# Exploring a minibinder interface with an anchovy TRIM14-like protein

Our target was tripartite motif-containing protein 14-like from *Engraulis encrasicolus*, or possibly one domain of it: MAQSIEMCLPKDQLKKRLTCLVCKDIFKDPYQLPCPTLNKYTANPFLHVSDDLLTVRRLKNPQYYPPHPLRFTEDPQVLSTQCASHGRHYWELEAEGSWDIAVTYETITTTLSAFGTDAQSWSLRHDSKGRLFAYHTGERQRIHKSLTHNTIGVVVDFYEGEIIFKEMGTTYNHLHTFEVDLNQPVCLGLGLFRPDLNTTISVKKNYSG

We began with this 74-residue minibinder: DDDDDDDDYYLERIKDLIAAYRNMKKNGKIKPSPAQEALFEAMEEAAETMTDKEGLRALYRAFRALLMALLAQQ

Predicted structure:
């Protein structure tokens, strides 16, 4: 138990007070949550989840995973173990290559749908050409911005009914906002669709306020 | 819009599965039976001529099912 807590990302320790200036700009009184982990039992066979459960990598060859009712079998996707149900939440991710970073209702485990293809999820997609898209209900919207950093912030705001994607650096830049009537818990979803890229996503921060 | 990766999604996923099959067979990670090899070759031939999106999705699912079965028997 103590070893797993110490293997979380720096500054994401349970009970440690927050010193992040970006989180204090977004939240009135932020503090760290337990280290966010990826649910390896949801991971598609083309995805490898690191031992500390914080990094997912796309594989060229699939691995055998035992069947599991919550496992994505068609799409190379994985879910977080922690979900948000009220208030404001923030995930910060380092992501390289082509990827989806999504916010999804837990109900997606009953359909195992690709992120952004139905009403259950809202996805930011970075494709192999470096283009960004907002994706929801199978409808995509080109975001005419290019990333200059590999750090993405995701804000879920149950008070305002918003899902906000940002690029994080010395300052942060808005990428897209979904206006949503959030009426159930939401989890983080990660997708890694292209095996010819060294695509990884690492969860770095998880805050609440 | 015509440059969207989604337009070629299943074709690219099939190519990935074919490459994985051959790599794992060469490296000994899977050991297909003669019947499984014949099925793979039939599906590969079908993929060379398939242009229908729903047909490509069905082939992708068939390739995935075969590959998962082969991995499970190891």
């Amino acid at each position: 138990m103590a070893q797993s807590i110490e293997m979380c990302l720096p500054k994401d320790q349970l009970k440690k007070r927050l010193t992040c200036l970006v989180c204090k700009d977004i939240f009135k009184d932020p503090y760290q949550l337990p280290c966010p982990t990826l649910n390896k039992y949801t991971a598609n066979p083309f995805l490898h989840v690191s031992d500390d459960l914080l990094t997912v990598r796309r594989l060229k060859n699939p691995q055998y995973y035992p069947p599991h009712p919550l496992r994505f079998t068609e799409d190379p996707q994985v879910l977080s173990t922690q979900c948000a149900s009220h208030g404001r939440h923030y995930w910060e991710l380092e992501a390289e290559g082509s990827w989806d970073i999504a916010v999804t209702y837990e109900t997606i485990t009953t359909t195992l749908s690709a992120f952004g293809t139905d009403a259950q999820s809202w996805s930011l997609r970075h494709d192999s050409k470096g283009r960004l898209f907002a994706y929801h209900t199978g409808e995509r919207q080109r975001i005419h911005k290019s990333l200059t950093h590999n750090t993405i912030g995701v804000v879920v705001d149950f008070y305002e009914g918003e899902i906000i994607f940002k690029e994080m650096g010395t300052t942060y830049n808005h990428l897209h906002t979904f206006e949503v009537d959030l009426n159930q818990p939401v989890c983080l979803g990660l997708g890694l669709f292209r095996p010819d890229l060294n695509t990884t996503i690492s969860v770095k921060k998880n805050y609440s306020g | 819009d015509d440059d969207d990766d989604d337009d070629d999604y299943y074709l690219e996923r099939i190519k990935d599965l074919i490459a994985a099959y051959r790599n794992m067979k060469k490296n000994g990670k899977i050991k297909p039976s003669p019947a499984q090899e014949a099925l793979f070759e039939a599906m590969e031939e079908a993929a060379e001529t398939m242009t229908d999106k729903e047909g490509l999705r069905a082939l992708y699912r068939a390739f995935r099912a075969l590959l998962m079965a082969l991995l499970a028997q190891q």

Picture a site built mostly from loops. The binder's first and third helices lay against the target's Phe46, its stretch from Asn61 to Tyr64, and its acidic pair, Glu74 and Asp75. The binder's aspartate-rich tail reached toward target Arg125 and Arg140.

All structures and binding effects here were computed, and none was measured. Each mutant was compared with the best design up to that point, which I'll call the reference. Substitutions were always in the binder.

## 1. Positions 9 and 24

Changing tyrosine 9 to lysine and methionine 24 to lysine was predicted to diminish binding. The tyrosine had hydrogen-bonded to target Asp75 and leaned on Phe193, while the methionine had covered target Asn61 and Pro62. Charged side chains may have replaced that packing poorly, but the mutant could not be placed reliably.

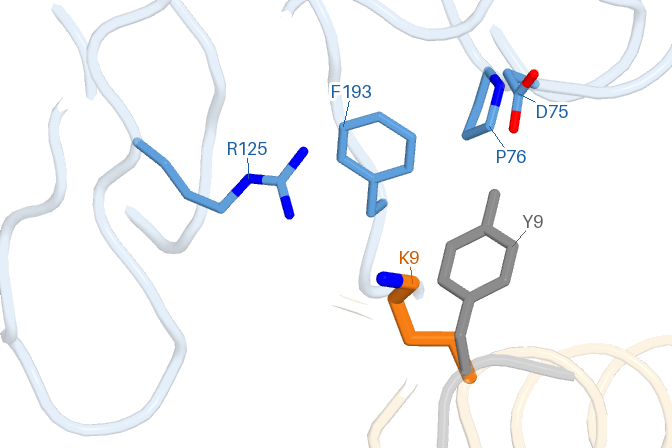
Tyrosine 9 to lysine, with the old side chain gray, the new one orange, and target residues including Asp75 and Phe193 blue. In every panel, a dashed line is a polar contact in that particular model; the text follows the consensus of the predictions, so the two can differ.

## 2. Positions 13 and 61

With arginine 13 to asparagine and arginine 61 to asparagine, predicted binding was reduced. Binder Arg13 had sat near the like charge of target Arg58, whereas binder Arg61 had formed a salt bridge with target Glu74. Perhaps losing the bridge outweighed any relief from repulsion, though no dependable pose emerged.

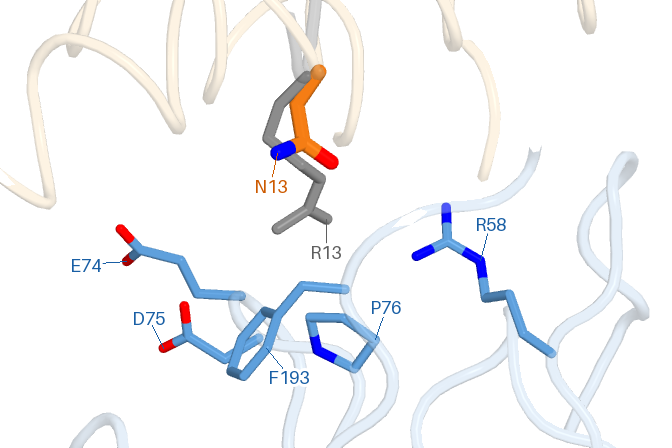
Arginine 13 to asparagine, near target Arg58, Glu74 and Asp75.

## 3. Positions 61 and 72

Arginine 61 to glutamine, paired with alanine 72 to proline, was predicted to diminish binding. The charge facing target Glu74 was again removed, and proline may have disturbed the helix end where alanine had touched target Tyr64. With the pose uncertain, both explanations remained guesses.

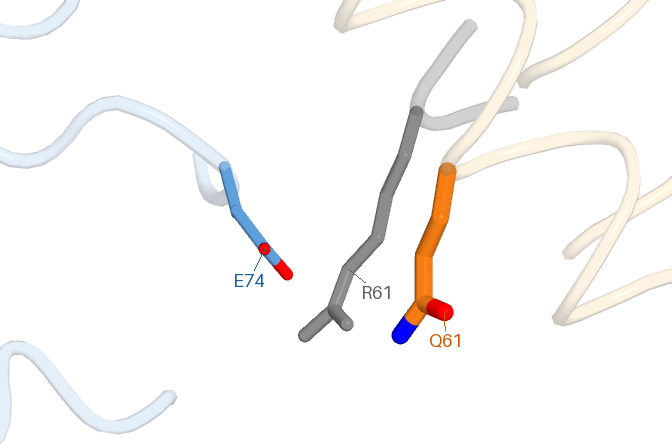
Arginine 61 to glutamine, beside target Glu74.

## 4. Positions 4 and 16

Aspartate 4 to phenylalanine and aspartate 16 to glutamate were together predicted to boost binding, and both entered the reference. Position 4 gave up a salt bridge with target Arg140 and settled against target Arg125, Asp127 and Phe193. Position 16 kept its bridge to target Arg58 but left Pro195. The whole binder also shifted, its Asp2 now pairing with target Arg140, so neither substitution could take sole credit.

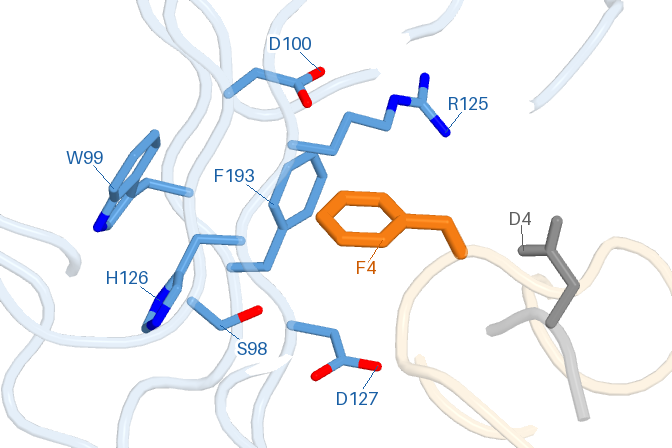
Aspartate 4 to phenylalanine, among target Arg125, Asp127 and Phe193.

## 5. Position 60

Tyrosine 60 to phenylalanine improved predicted binding and was carried forward. The ring still rested on target Glu74, although its hydrogen bond to that residue's backbone vanished, as did a bond from binder Tyr10 to the same glutamate. Possibly the hydroxyl had not repaid the cost of shedding water.

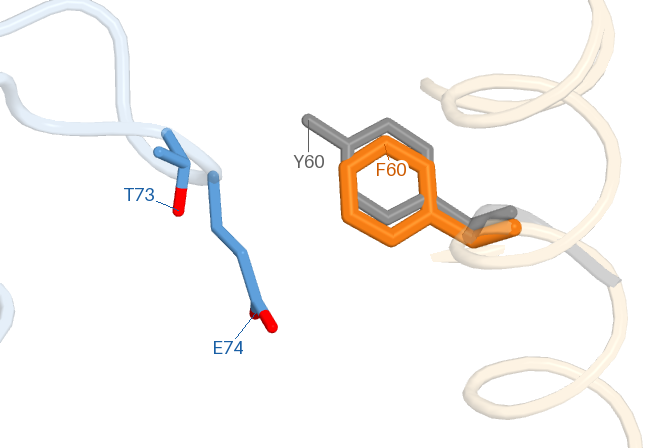
Tyrosine 60 to phenylalanine, beside target Thr73 and Glu74.

## 6. Positions 2 and 20

For aspartate 2 to glutamine with alanine 20 to isoleucine, predicted binding was sharply reduced. The aspartate had paired with target Arg140, and the alanine had just grazed target Lys60, Asn61 and Pro62. Lost charge or crowding by the branched isoleucine could have been responsible, but there was no trustworthy pose to inspect.

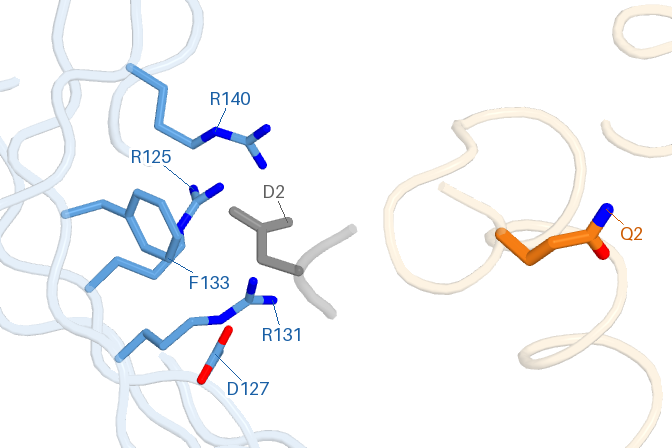
Aspartate 2 to glutamine, near target Asp127, Phe133 and Arg140.

## 7. Position 3

Aspartate 3 to glutamate left predicted binding essentially unchanged, so aspartate stayed. Either acid bridged to target Arg194 and hydrogen-bonded to Ser128. The longer one lost a bond to target Ser98 and approached the negative Asp127, apparently at little net cost.

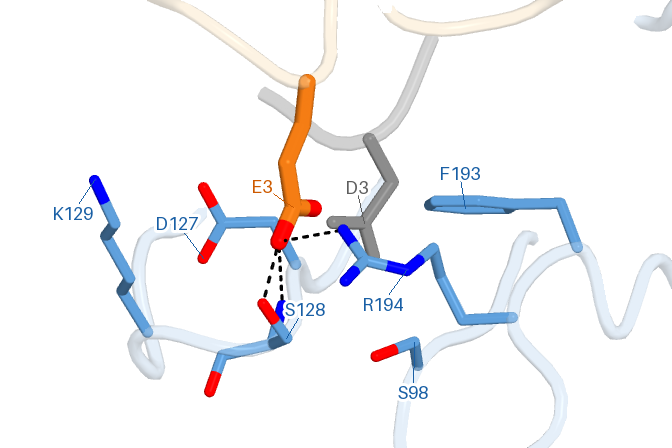
Aspartate 3 to glutamate, among target Ser98, Asp127, Ser128 and Arg194.

## 8. Positions 23 and 72

The mutant combining asparagine 23 to aspartate and alanine 72 to lysine was predicted to boost binding and became the reference. Position 23 still hydrogen-bonded to target Asn61, and position 72 still lay against target Tyr64. Elsewhere, new hydrogen bonds joined the binder's Phe4 backbone to target Arg140 and binder Arg64 to target Thr73. These may have helped, since the local contacts explained little.

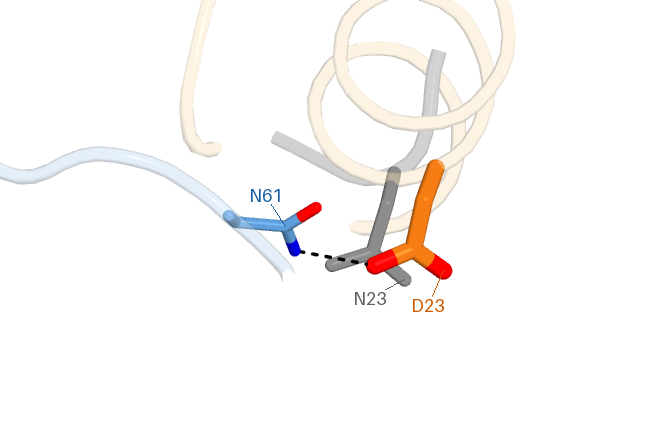
Asparagine 23 to aspartate, beside target Asn61.

## 9. Positions 4 and 57

After phenylalanine 4 to leucine and arginine 57 to glycine, predicted binding was about the same, and the reference stood. Leucine kept the backbone bond to target Arg140 but lost the ring's packing, and glycine gave up a salt bridge with target Glu74. Either those contacts were dispensable, or new packing of binder Arg13 against target Pro76 compensated.

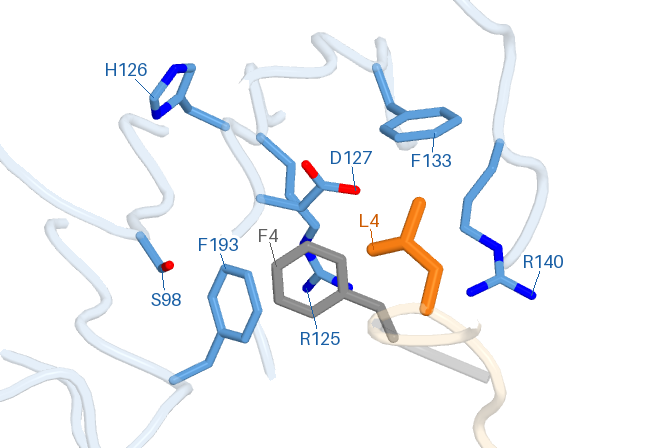
Phenylalanine 4 to leucine, near target Arg125, Arg140 and Phe193.

## 10. Positions 20 and 72

Alanine 20 to serine plus lysine 72 to aspartate reduced predicted binding. Yet each gained a hydrogen bond, serine to target Asn61 and aspartate to target Tyr64. Losing alanine's packing against that asparagine, or reversing the charge at 72, may have cost more than the bonds returned.

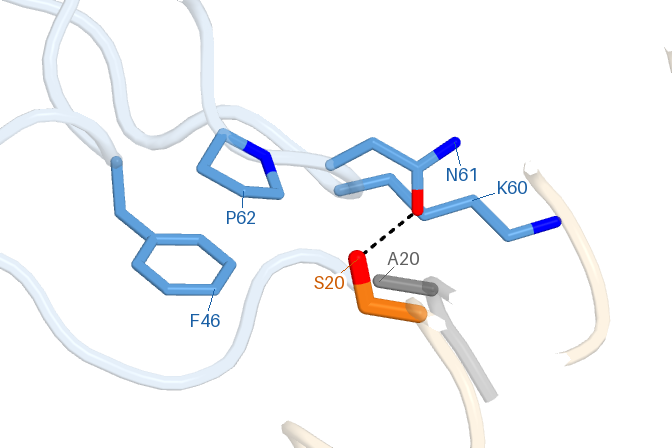
Alanine 20 to serine, near target Phe46, Asn61 and Pro62.

## 11. Positions 4 and 68

Phenylalanine 4 to aspartate with methionine 68 to glutamine made no clear difference to predicted binding, and neither was kept. Position 4 lost its packing, glutamine traded contact with target Pro62 for a bond to the Gln63 backbone, and binder Asp1 gained a salt bridge with target Arg131. Notice that the ring at 4 again looked replaceable, although compensation was possible.

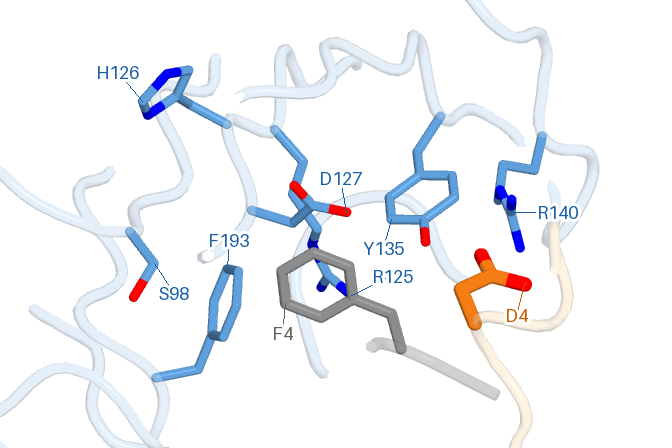
Phenylalanine 4 to aspartate, near target Arg125, Asp127 and Arg140.

## 12. Position 60

Phenylalanine 60 to arginine was predicted to diminish binding. That was despite salt bridges with target Glu74 and Asp75 and a bond to the Glu74 backbone. Meanwhile, binder Arg13 lost its own bond to that backbone, and binder Arg64 lost one to target Thr73. Another arginine may have unsettled an already positive binder face.

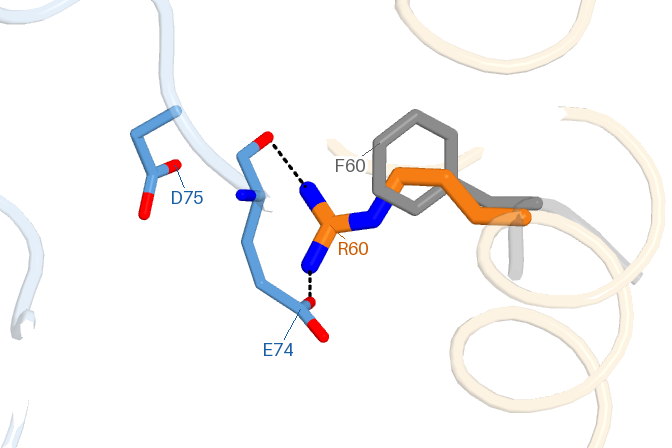
Phenylalanine 60 to arginine, beside target Glu74 and Asp75.

## 13. Positions 5 and 60

With aspartate 5 to asparagine and phenylalanine 60 to leucine, predicted binding was reduced. Position 5 only brushed target Arg140 in either form. Leucine still touched target Glu74, but binder Arg13 and Arg64 lost the same bonds as in the previous mutant. A flat ring may have supported these neighbors better, though the tail's lost charge could also have mattered.

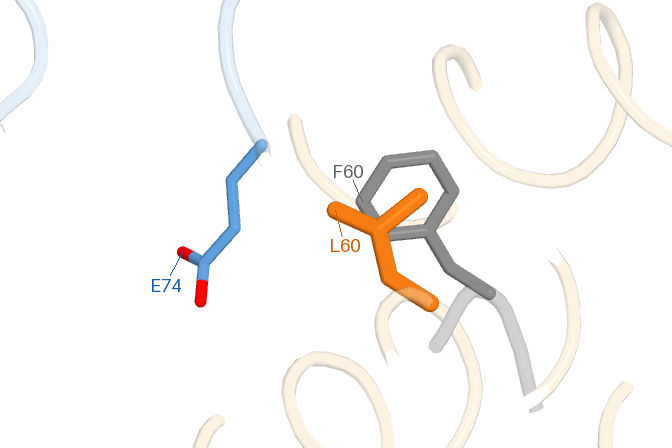
Phenylalanine 60 to leucine, beside target Glu74.

## 14. Position 67

The single substitution of leucine 67 to histidine reduced predicted binding. Histidine made only glancing contact with target Pro62, against which leucine had packed. The proline's nonpolar ring probably suited a hydrocarbon partner better.

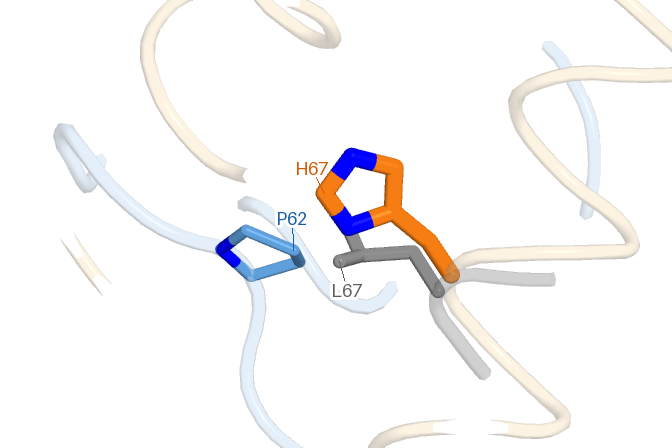
Leucine 67 to histidine, next to target Pro62.

## 15. Positions 23 and 72

Aspartate 23 to glutamine and lysine 72 to tyrosine were predicted to diminish binding greatly. Contacts with target Asn61 and Tyr64 survived, but the two hydrogen bonds gained in mutant 8 disappeared. The contacts did not readily explain so large a drop, and removing two charges may have contributed.

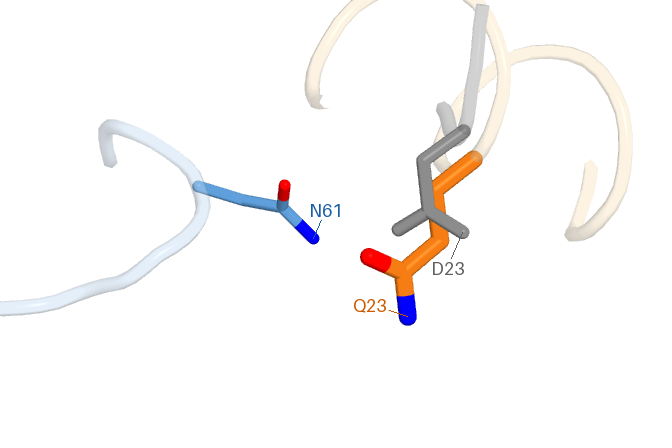
Aspartate 23 to glutamine, beside target Asn61.

## 16. Positions 13 and 64

Arginine 13 to lysine with arginine 64 to glutamine improved predicted binding, and both were kept. Lysine preserved the bond to the target's Glu74 backbone and added a salt bridge with Asp75, while glutamine retained only the bond to the target's Thr73 backbone. Binder Tyr10 also bonded to target Glu74 again, and binder Met68 reached target Tyr64. Better charge pairing was plausible, but the substitutions were never separated.

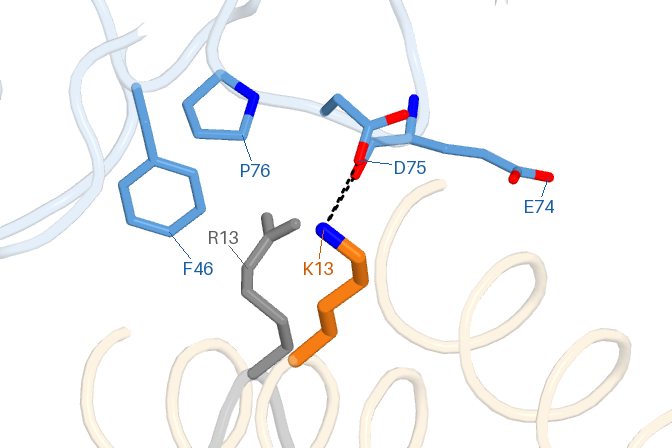
Arginine 13 to lysine, near target Phe46, Glu74 and Asp75.

## What this target wants from a binder

Mutant 16 was the best overall, with predicted binding greatly improved over the start. It had acquired Phe4, Lys13, Glu16, Asp23, Phe60, Gln64 and Lys72.

Here is its sequence: DDDFDDDDYYLEKIKELIAAYRDMKKNGKIKPSPAQEALFEAMEEAAETMTDKEGLRALFRAFQALLMALLKQQ

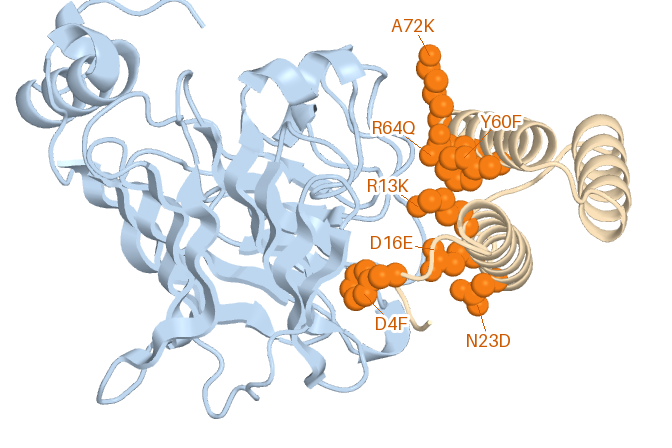
The final complex, with the target pale blue, the binder pale orange, and side chains that differ from the start as orange spheres.

So what should you take home? First, the predictions favored nonpolar packing: binder Leu17 against target Phe46, and binder Met24, Met68 and Leu71 around target Pro62. Leucine beat histidine at binder position 67, and both mutants that replaced binder Ala20 fared worse, though each carried a second substitution.

Second, they favored well-placed charges. Binder Asp3, Glu16 and Asp23 ended up paired with target Arg194, Arg58 and Lys60, respectively, while binder Lys13 and Arg61 met target Asp75 and Glu74. Binder Asp23 and Lys72 earned their support as a pair, as did Lys13 and the neutral Gln64. Binder positions 4 and 57 seemed more forgiving.

Third, they favored phenylalanine at binder position 60, even facing an acid. They argued against arginine there, and more tentatively against neutralizing binder Arg61 or placing proline at 72. Above all, avoid assuming that another hydrogen bond or salt bridge will help: at position 60, the plain ring gave better predicted binding than side chains that made them.